Minibinder designs against a DUF1203 domain-containing protein

The target was a DUF1203 domain-containing protein, with this sequence: MSTIRFIAMPTTLARHYQAGGPDANGQTPESQISDGDGVPCRHCLQNVKAGDKYLILSHRPFPAPQPYAETGPIFLHADECERYGETAEMPEMFRESRDYILRGYSCQDRIVYGTGGVIKTDDILDRAEELLKRDDVAYVHMRSARNNCFQCRIELP

The starting minibinder was: GKKRIKVNVKDKTIKEAVEIFKQILQLKQVLSPMPSYSEIYLLVNVPEEDYDEAYQILKDKFDVEV

Predicted complex (target, then binder):
Amino acid sequence: MSTIRFIAMPTTLARHYQAGGPDANGQTPESQISDGDGVPCRHCLQNVKAGDKYLILSHRPFPAPQPYAETGPIFLHADECERYGETAEMPEMFRESRDYILRGYSCQDRIVYGTGGVIKTDDILDRAEELLKRDDVAYVHMRSARNNCFQCRIELP
Amino acid sequence: GKKRIKVNVKDKTIKEAVEIFKQILQLKQVLSPMPSYSEIYLLVNVPEEDYDEAYQILKDKFDVEV
């Protein structure tokens, strides 16, 4: 069985934001109370429950700024949560949408053209594995299909 | 361009790593730390023209990998 890994935001970074540290745009994260609908945390990869506080912030899921280092809004639990385990199992919250964007990136953090597409949720594991077998793909990003919000990183173990 | 300095945090707790992250942000505004996905390193991006100074500053305070 081929085992890819779904990789969430590092805990060090999550704690930085949870302590009010500046985001990718140099801004203090905004906070709101979840209504329980569509608030996916990028650290634990679970929805923020109704009544719980979450952060809205600008995140660059790449080590450095450069033309392909897409930066955009994400949600994060305001209170400490535990990082999603690096496993081959897809986080259950991703079952709430029929499809997602997958894109392959090179080891230089550039889009590998020809790899991007809107992929049915049921096909994510197979497509990610297919992409990661390419010599020119170092990792895959998963993004929401309608709003293009970064969700998580996918790698081979 | 930018260069990368690796600050090793393998033996640190998350709380210690967060404190080191905060200290790096406060040392010089040109330093741009980002934790590695493995949480072993804080990857500090620095403009090429500032690299030698940043390296010495970071090496004096932290466990910098070559």

All structures and binding outcomes here were computed by a prediction model, not measured in an assay.

The first design was K2E+S36Q. The binder's strand residue K2 had only grazed target P65, and its loop residue S36 had grazed target P10. The predicted verdict was strongly detrimental, so the starting sequence remained the working design. The model could not place the variant reliably, and such faint original contacts did not explain why.

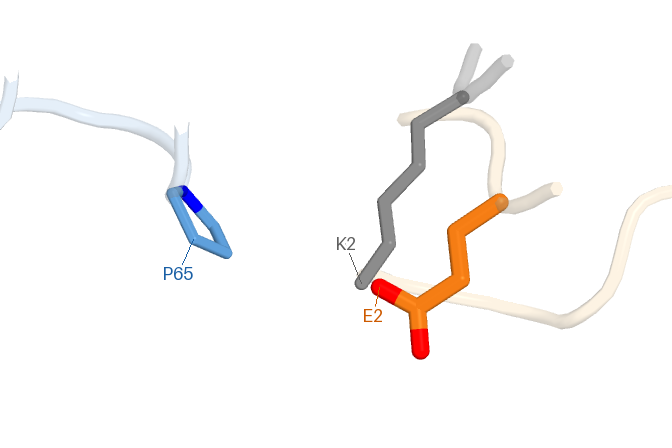
K2E near target P65, overlaid on the earlier pose, with the old side chain gray, the new one orange and target residues blue. Here and below, any dashes link polar atoms that lie close in one sampled model; some don't hold up in repeat predictions, and the text doesn't count them.

In F21L+Y37F, the helix residue F21 had rested on target T12, L13 and H16. Y37, in the loop, had lain against target I7, P10 and R153, with its backbone hydrogen-bonded to R83. The pair severely compromised predicted affinity and was dropped. No dependable pose emerged. Losing either the ring at 21 or the hydroxyl at 37 could have been responsible.

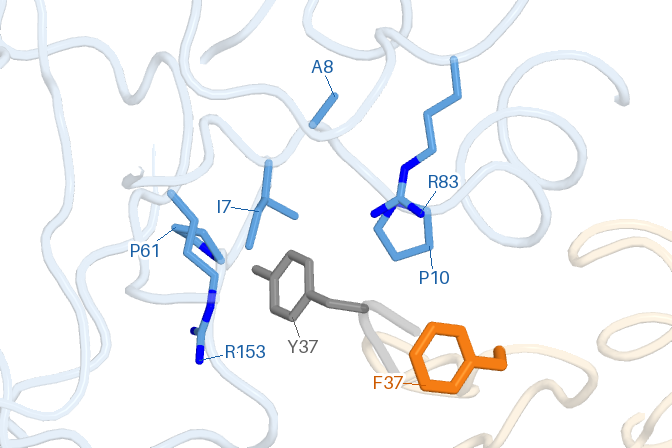
Y37F overlaid on the earlier pose, with target I7, P10, R83 and R153.

E39D shortened an acidic loop residue that had touched target P10 and T11 and hydrogen-bonded to T12 and the backbone of T11 and T12. The swap yielded a looser predicted binder and was not kept. Its placement was uncertain, so the cost could not be traced to any particular bond.

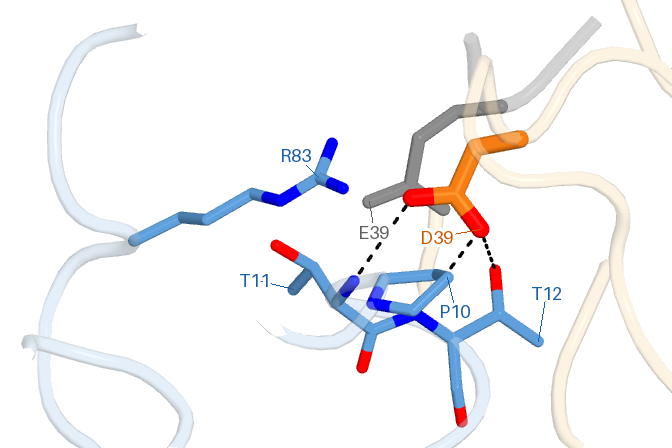
E39D with target P10, T11, T12 and R83.

S38D changed the neighboring loop residue, which had made no lasting contact with the target. The model expected improved binding, and this became the working design. D38 made no lasting contact either. Elsewhere, binder L25 reached target P22, while binder F21 left target T12 and binder M34 left target L13. The benefit was presumably indirect, perhaps through the shape of the loop.

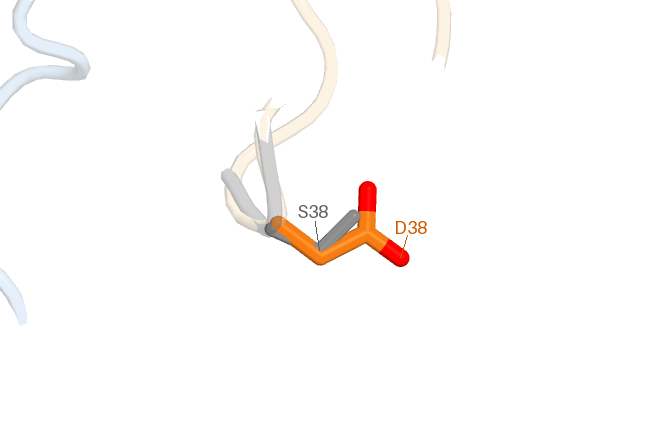
S38D, with no target residue close enough to draw.

M34I+P35W+Y37E altered a strand and the loop after it. M34 had touched target P63, P35 had sat on P10, T12 and L13, and Y37 had covered I7, P10 and R153. Predicted binding was badly impaired, and the swaps were discarded. No reliable pose was found. Tryptophan may have crowded the proline's site, or glutamate may have been a poor substitute for a ring against nonpolar residues.

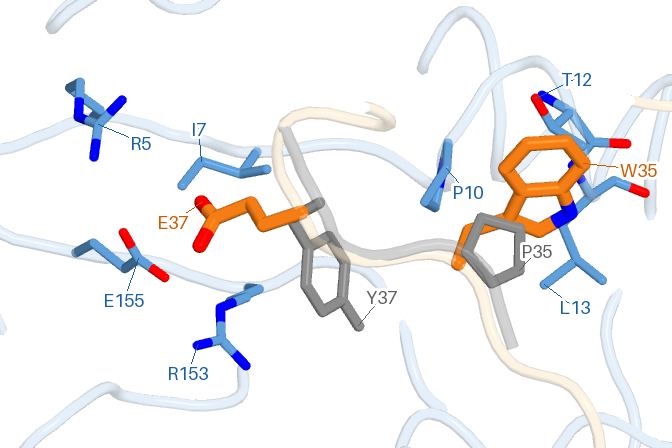
Y37E and P35W overlaid on the earlier pose, with target I7, P10, T12, L13 and R153.

Next came K2M+S32Y+E39D. K2 had brushed target P65, the strand residue S32 had no persistent contact, and E39 had bonded to target T11 and T12. Next to the working design, the variant was predicted to bind better, and all three swaps were carried forward. Y32 lay against target P22, D23 and A24, hydrogen-bonded to H16 and the P22 backbone, and used its own backbone to bond to R60. D39 kept the glutamate's hydrogen bonds, while M2 had no stable contact. The tyrosine's added surface was a plausible source of the gain, though it was not tested alone.

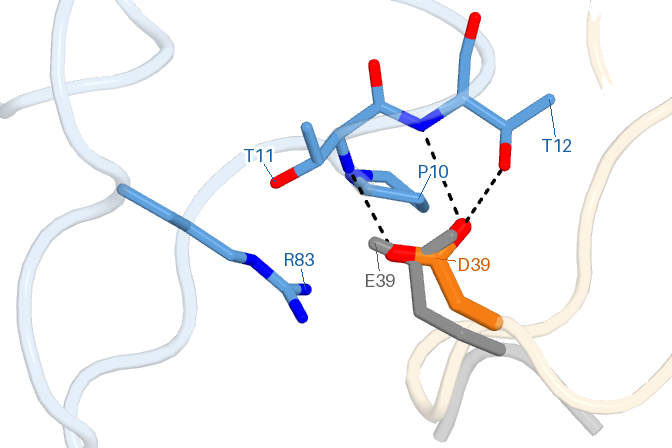
E39D with target P10, T11, T12 and R83.

K6I replaced a lysine on the binder's first strand that had no regular contact with the target. The computed verdict was heavily unfavorable, and the working design stood. The model settled on no clear pose, and the contacts offered no explanation.

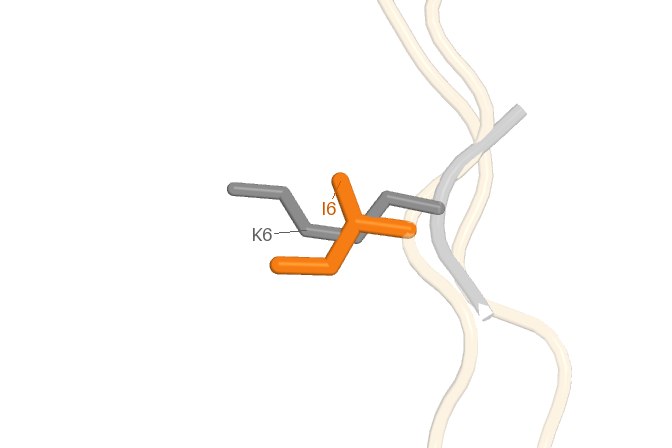
K6I overlaid on the earlier pose, with no target residue close enough to draw.

In I14N+Y32W, the helix residue I14 had leaned on target T11 and R15, and Y32 had held its contacts around target H16, P22 and R60. The pair sharply reduced predicted affinity and was set aside. N14 touched only R15, and W32 only R60, without the tyrosine's hydrogen bonds. Binder D39 gained a salt bridge to target R83, but thinner packing at both swapped positions probably outweighed it.

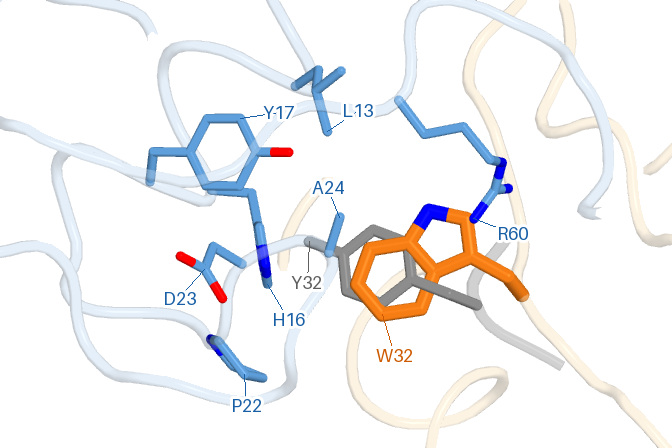
Y32W with target H16, P22, D23, A24 and R60.

A17V+V18I+Y32F enlarged two helix residues and removed the tyrosine's hydroxyl. A17 had skimmed target T12, V18 had sat on T12, R15 and H16, and Y32 had bonded to H16, P22 and R60. These swaps yielded a much looser predicted binder and were not retained. V17 pressed on target T12, I18 kept only R15, and F32 moved to target L13, H16 and Y17 with no hydrogen bonds. Binder D39 also lost its bond to the target's T11 backbone. Extra bulk may have displaced the helix, though the ring's relocation could equally have mattered.

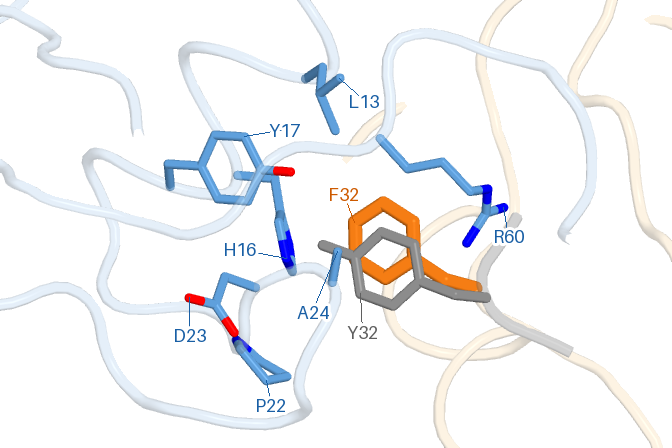
Y32F with target L13, H16, Y17, P22, D23, A24 and R60.

K6I+K22A removed two binder lysines, one on the strand and one on the helix, neither in sustained contact with the target. The model expected stronger binding, and the pair entered the working design. Neither new residue engaged the target, but binder D39 gained contact with target T11 and a salt bridge to R83. Since K6I alone had fared badly on the same background, K22A made the difference, either itself or in combination. The effect was evidently indirect.

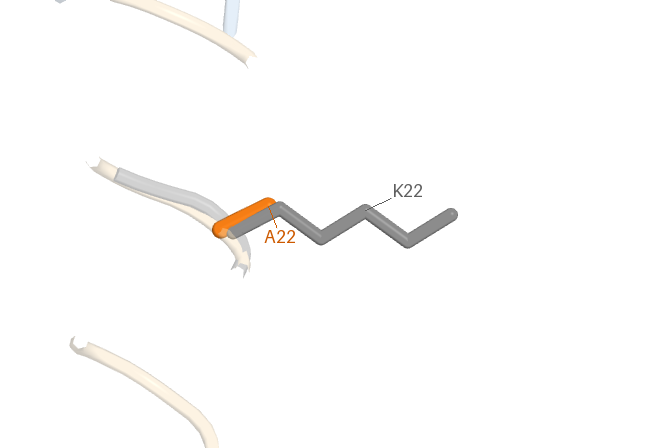
K22A, with no target residue close enough to draw.

S36L put a larger, nonpolar side chain on the loop where serine had just reached target P10. Predicted binding was impaired, so the serine stayed. L36 was no more engaged with P10. Binder Y32 picked up target P65, but the binder's R4, F21 and L31 lost target P63, L13 and P65, respectively. The leucine seemed to disturb the binder's seating while adding no useful packing.

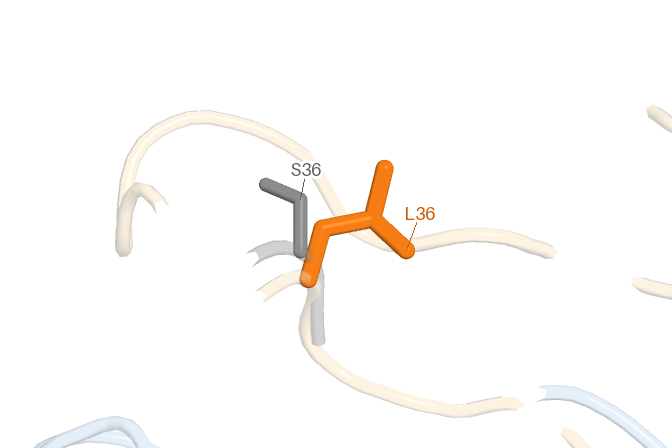
S36L, with no target residue close enough to draw.

R4L+Y32N+D39N touched three parts of the interface. R4, on the first strand, had rested on target P63, Y32 had spanned H16, P22 to A24 and R60, and D39 had bonded to T11, T12 and R83. The variant was predicted to bind far worse than the working design and was dropped. It had no trustworthy pose. Neutral asparagine could not form the salt bridge at 39 or supply a ring at 32, but the individual costs were not separated.

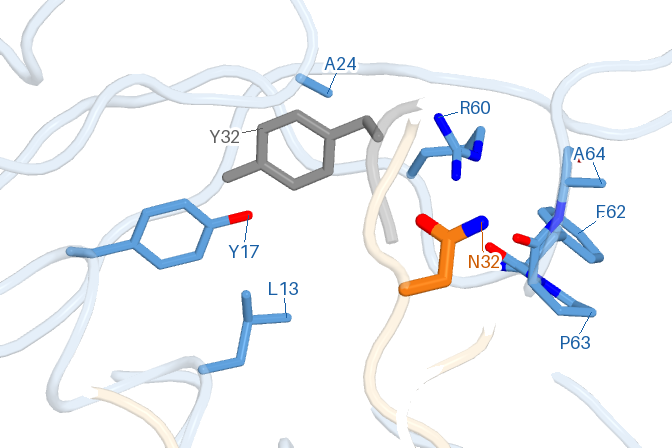
Y32N overlaid on the earlier pose, with target A24, R60, F62 and P63.

V18T+Y32N+Y37D made three contact residues more polar. V18 had touched target T12, R15 and H16, Y32 had reached from H16 and P22 to R60, and Y37 had covered I7, P10 and R153. The predicted effect was strongly detrimental, and none was kept. T18 lost T12, and N32 engaged only R60. D37 formed a salt bridge with target R153, but gave up I7 and P10 and sat near the like-charged E155. The new polar contacts probably could not repay the lost packing.

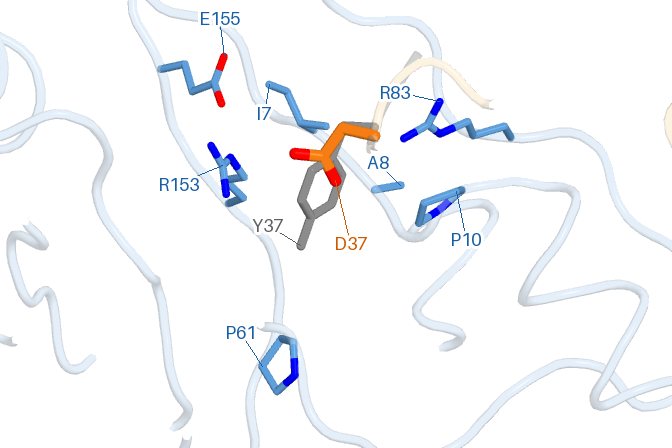
Y37D with target I7, P10, R83, R153 and E155.

S36Q was then tried alone, replacing the serine at the edge of target P10. It greatly weakened predicted affinity, leaving the working design unchanged. Q36 also made only glancing contact, so the contacts did not account for the drop. Together with S36L, the result suggested that this loop position tolerated larger side chains poorly.

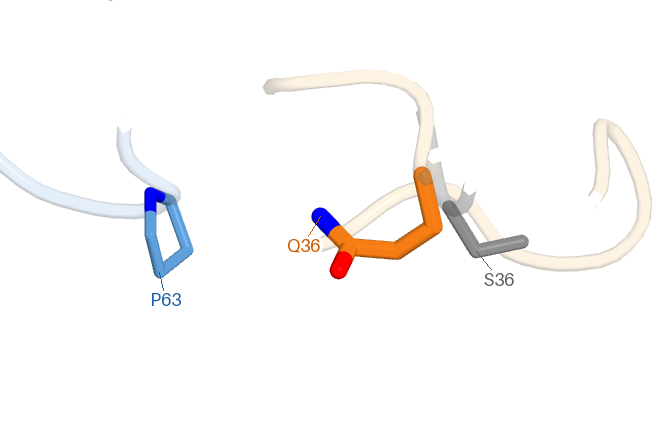
S36Q with target P63.

P33A changed a strand proline that had no consistent target contact. It yielded a tighter predicted binder and became the working design. A33 stayed out of the interface, but binder Y32 now lay against target R60 and hydrogen-bonded to its backbone, giving up the bond to H16. Binder M2 reached target P65, while binder L25 and L31 lost target P22 and P65. Removing proline's backbone constraint may have let the strand settle closer to the target loop around R60.

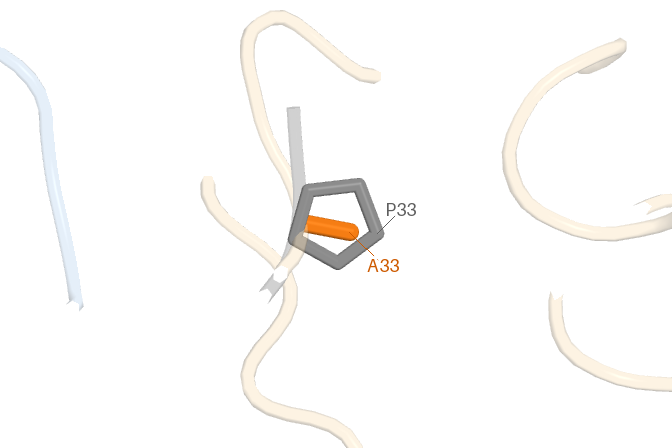
P33A, with no target residue close enough to draw.

A17G+P35A+L43V trimmed three side chains. A17 had skimmed target T12, P35 had sat on T12 and L13, and L43, on the third strand, had brushed P63. The model expected diminished binding, and the swaps were not adopted. G17 and V43 remained marginal, and A35 touched target P10 and T12 but not L13. Binder M34 lost target P61, though binder R4 gained a salt bridge to target D109. Reduced packing or a glycine-loosened helix could have explained the decline.

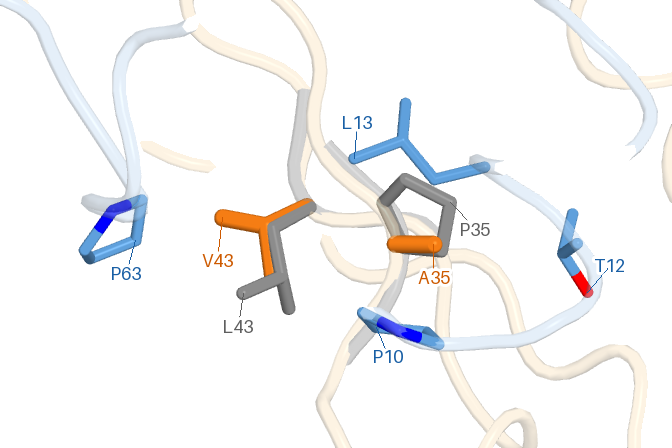
P35A and L43V with target P10, T12, L13 and P63.

The best design overall carried K2M+K6I+K22A+S32Y+P33A+S38D+E39D. It had a confidently modelled interface and was predicted to bind far better than the start.

Its sequence was: GMKRIIVNVKDKTIKEAVEIFAQILQLKQVLYAMPSYDDIYLLVNVPEEDYDEAYQILKDKFDVEV

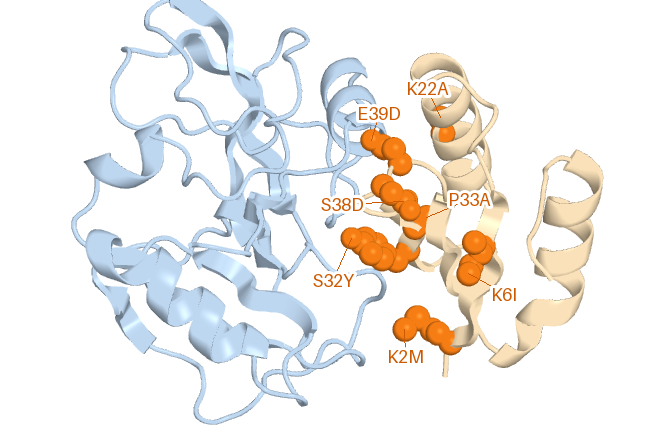
The final complex, with the target pale blue, the binder pale orange and side chains that differ from the start as orange spheres.

Overall, the predictions favored nonpolar binder residues against the target's T11 to H16 helix, supplied by I14, V18, F21 and P35. They favored tyrosine at 37, over target I7, P10 and R153, and an acid at 39, bonding to target T11 and T12 and, as aspartate, pairing with R83. On the target's R60 to P65 stretch, they favored tyrosine at 32, which ended up hydrogen-bonded to the R60 and F62 backbone, supported by binder M2, R4, M34 and N45. Outside the interface, they favored alanine at 33, aspartate at 38, and I6 when accompanied by A22. The changes to avoid were larger side chains at 36 and, on the evidence of combined swaps only, replacing either tyrosine or making the helix face more polar.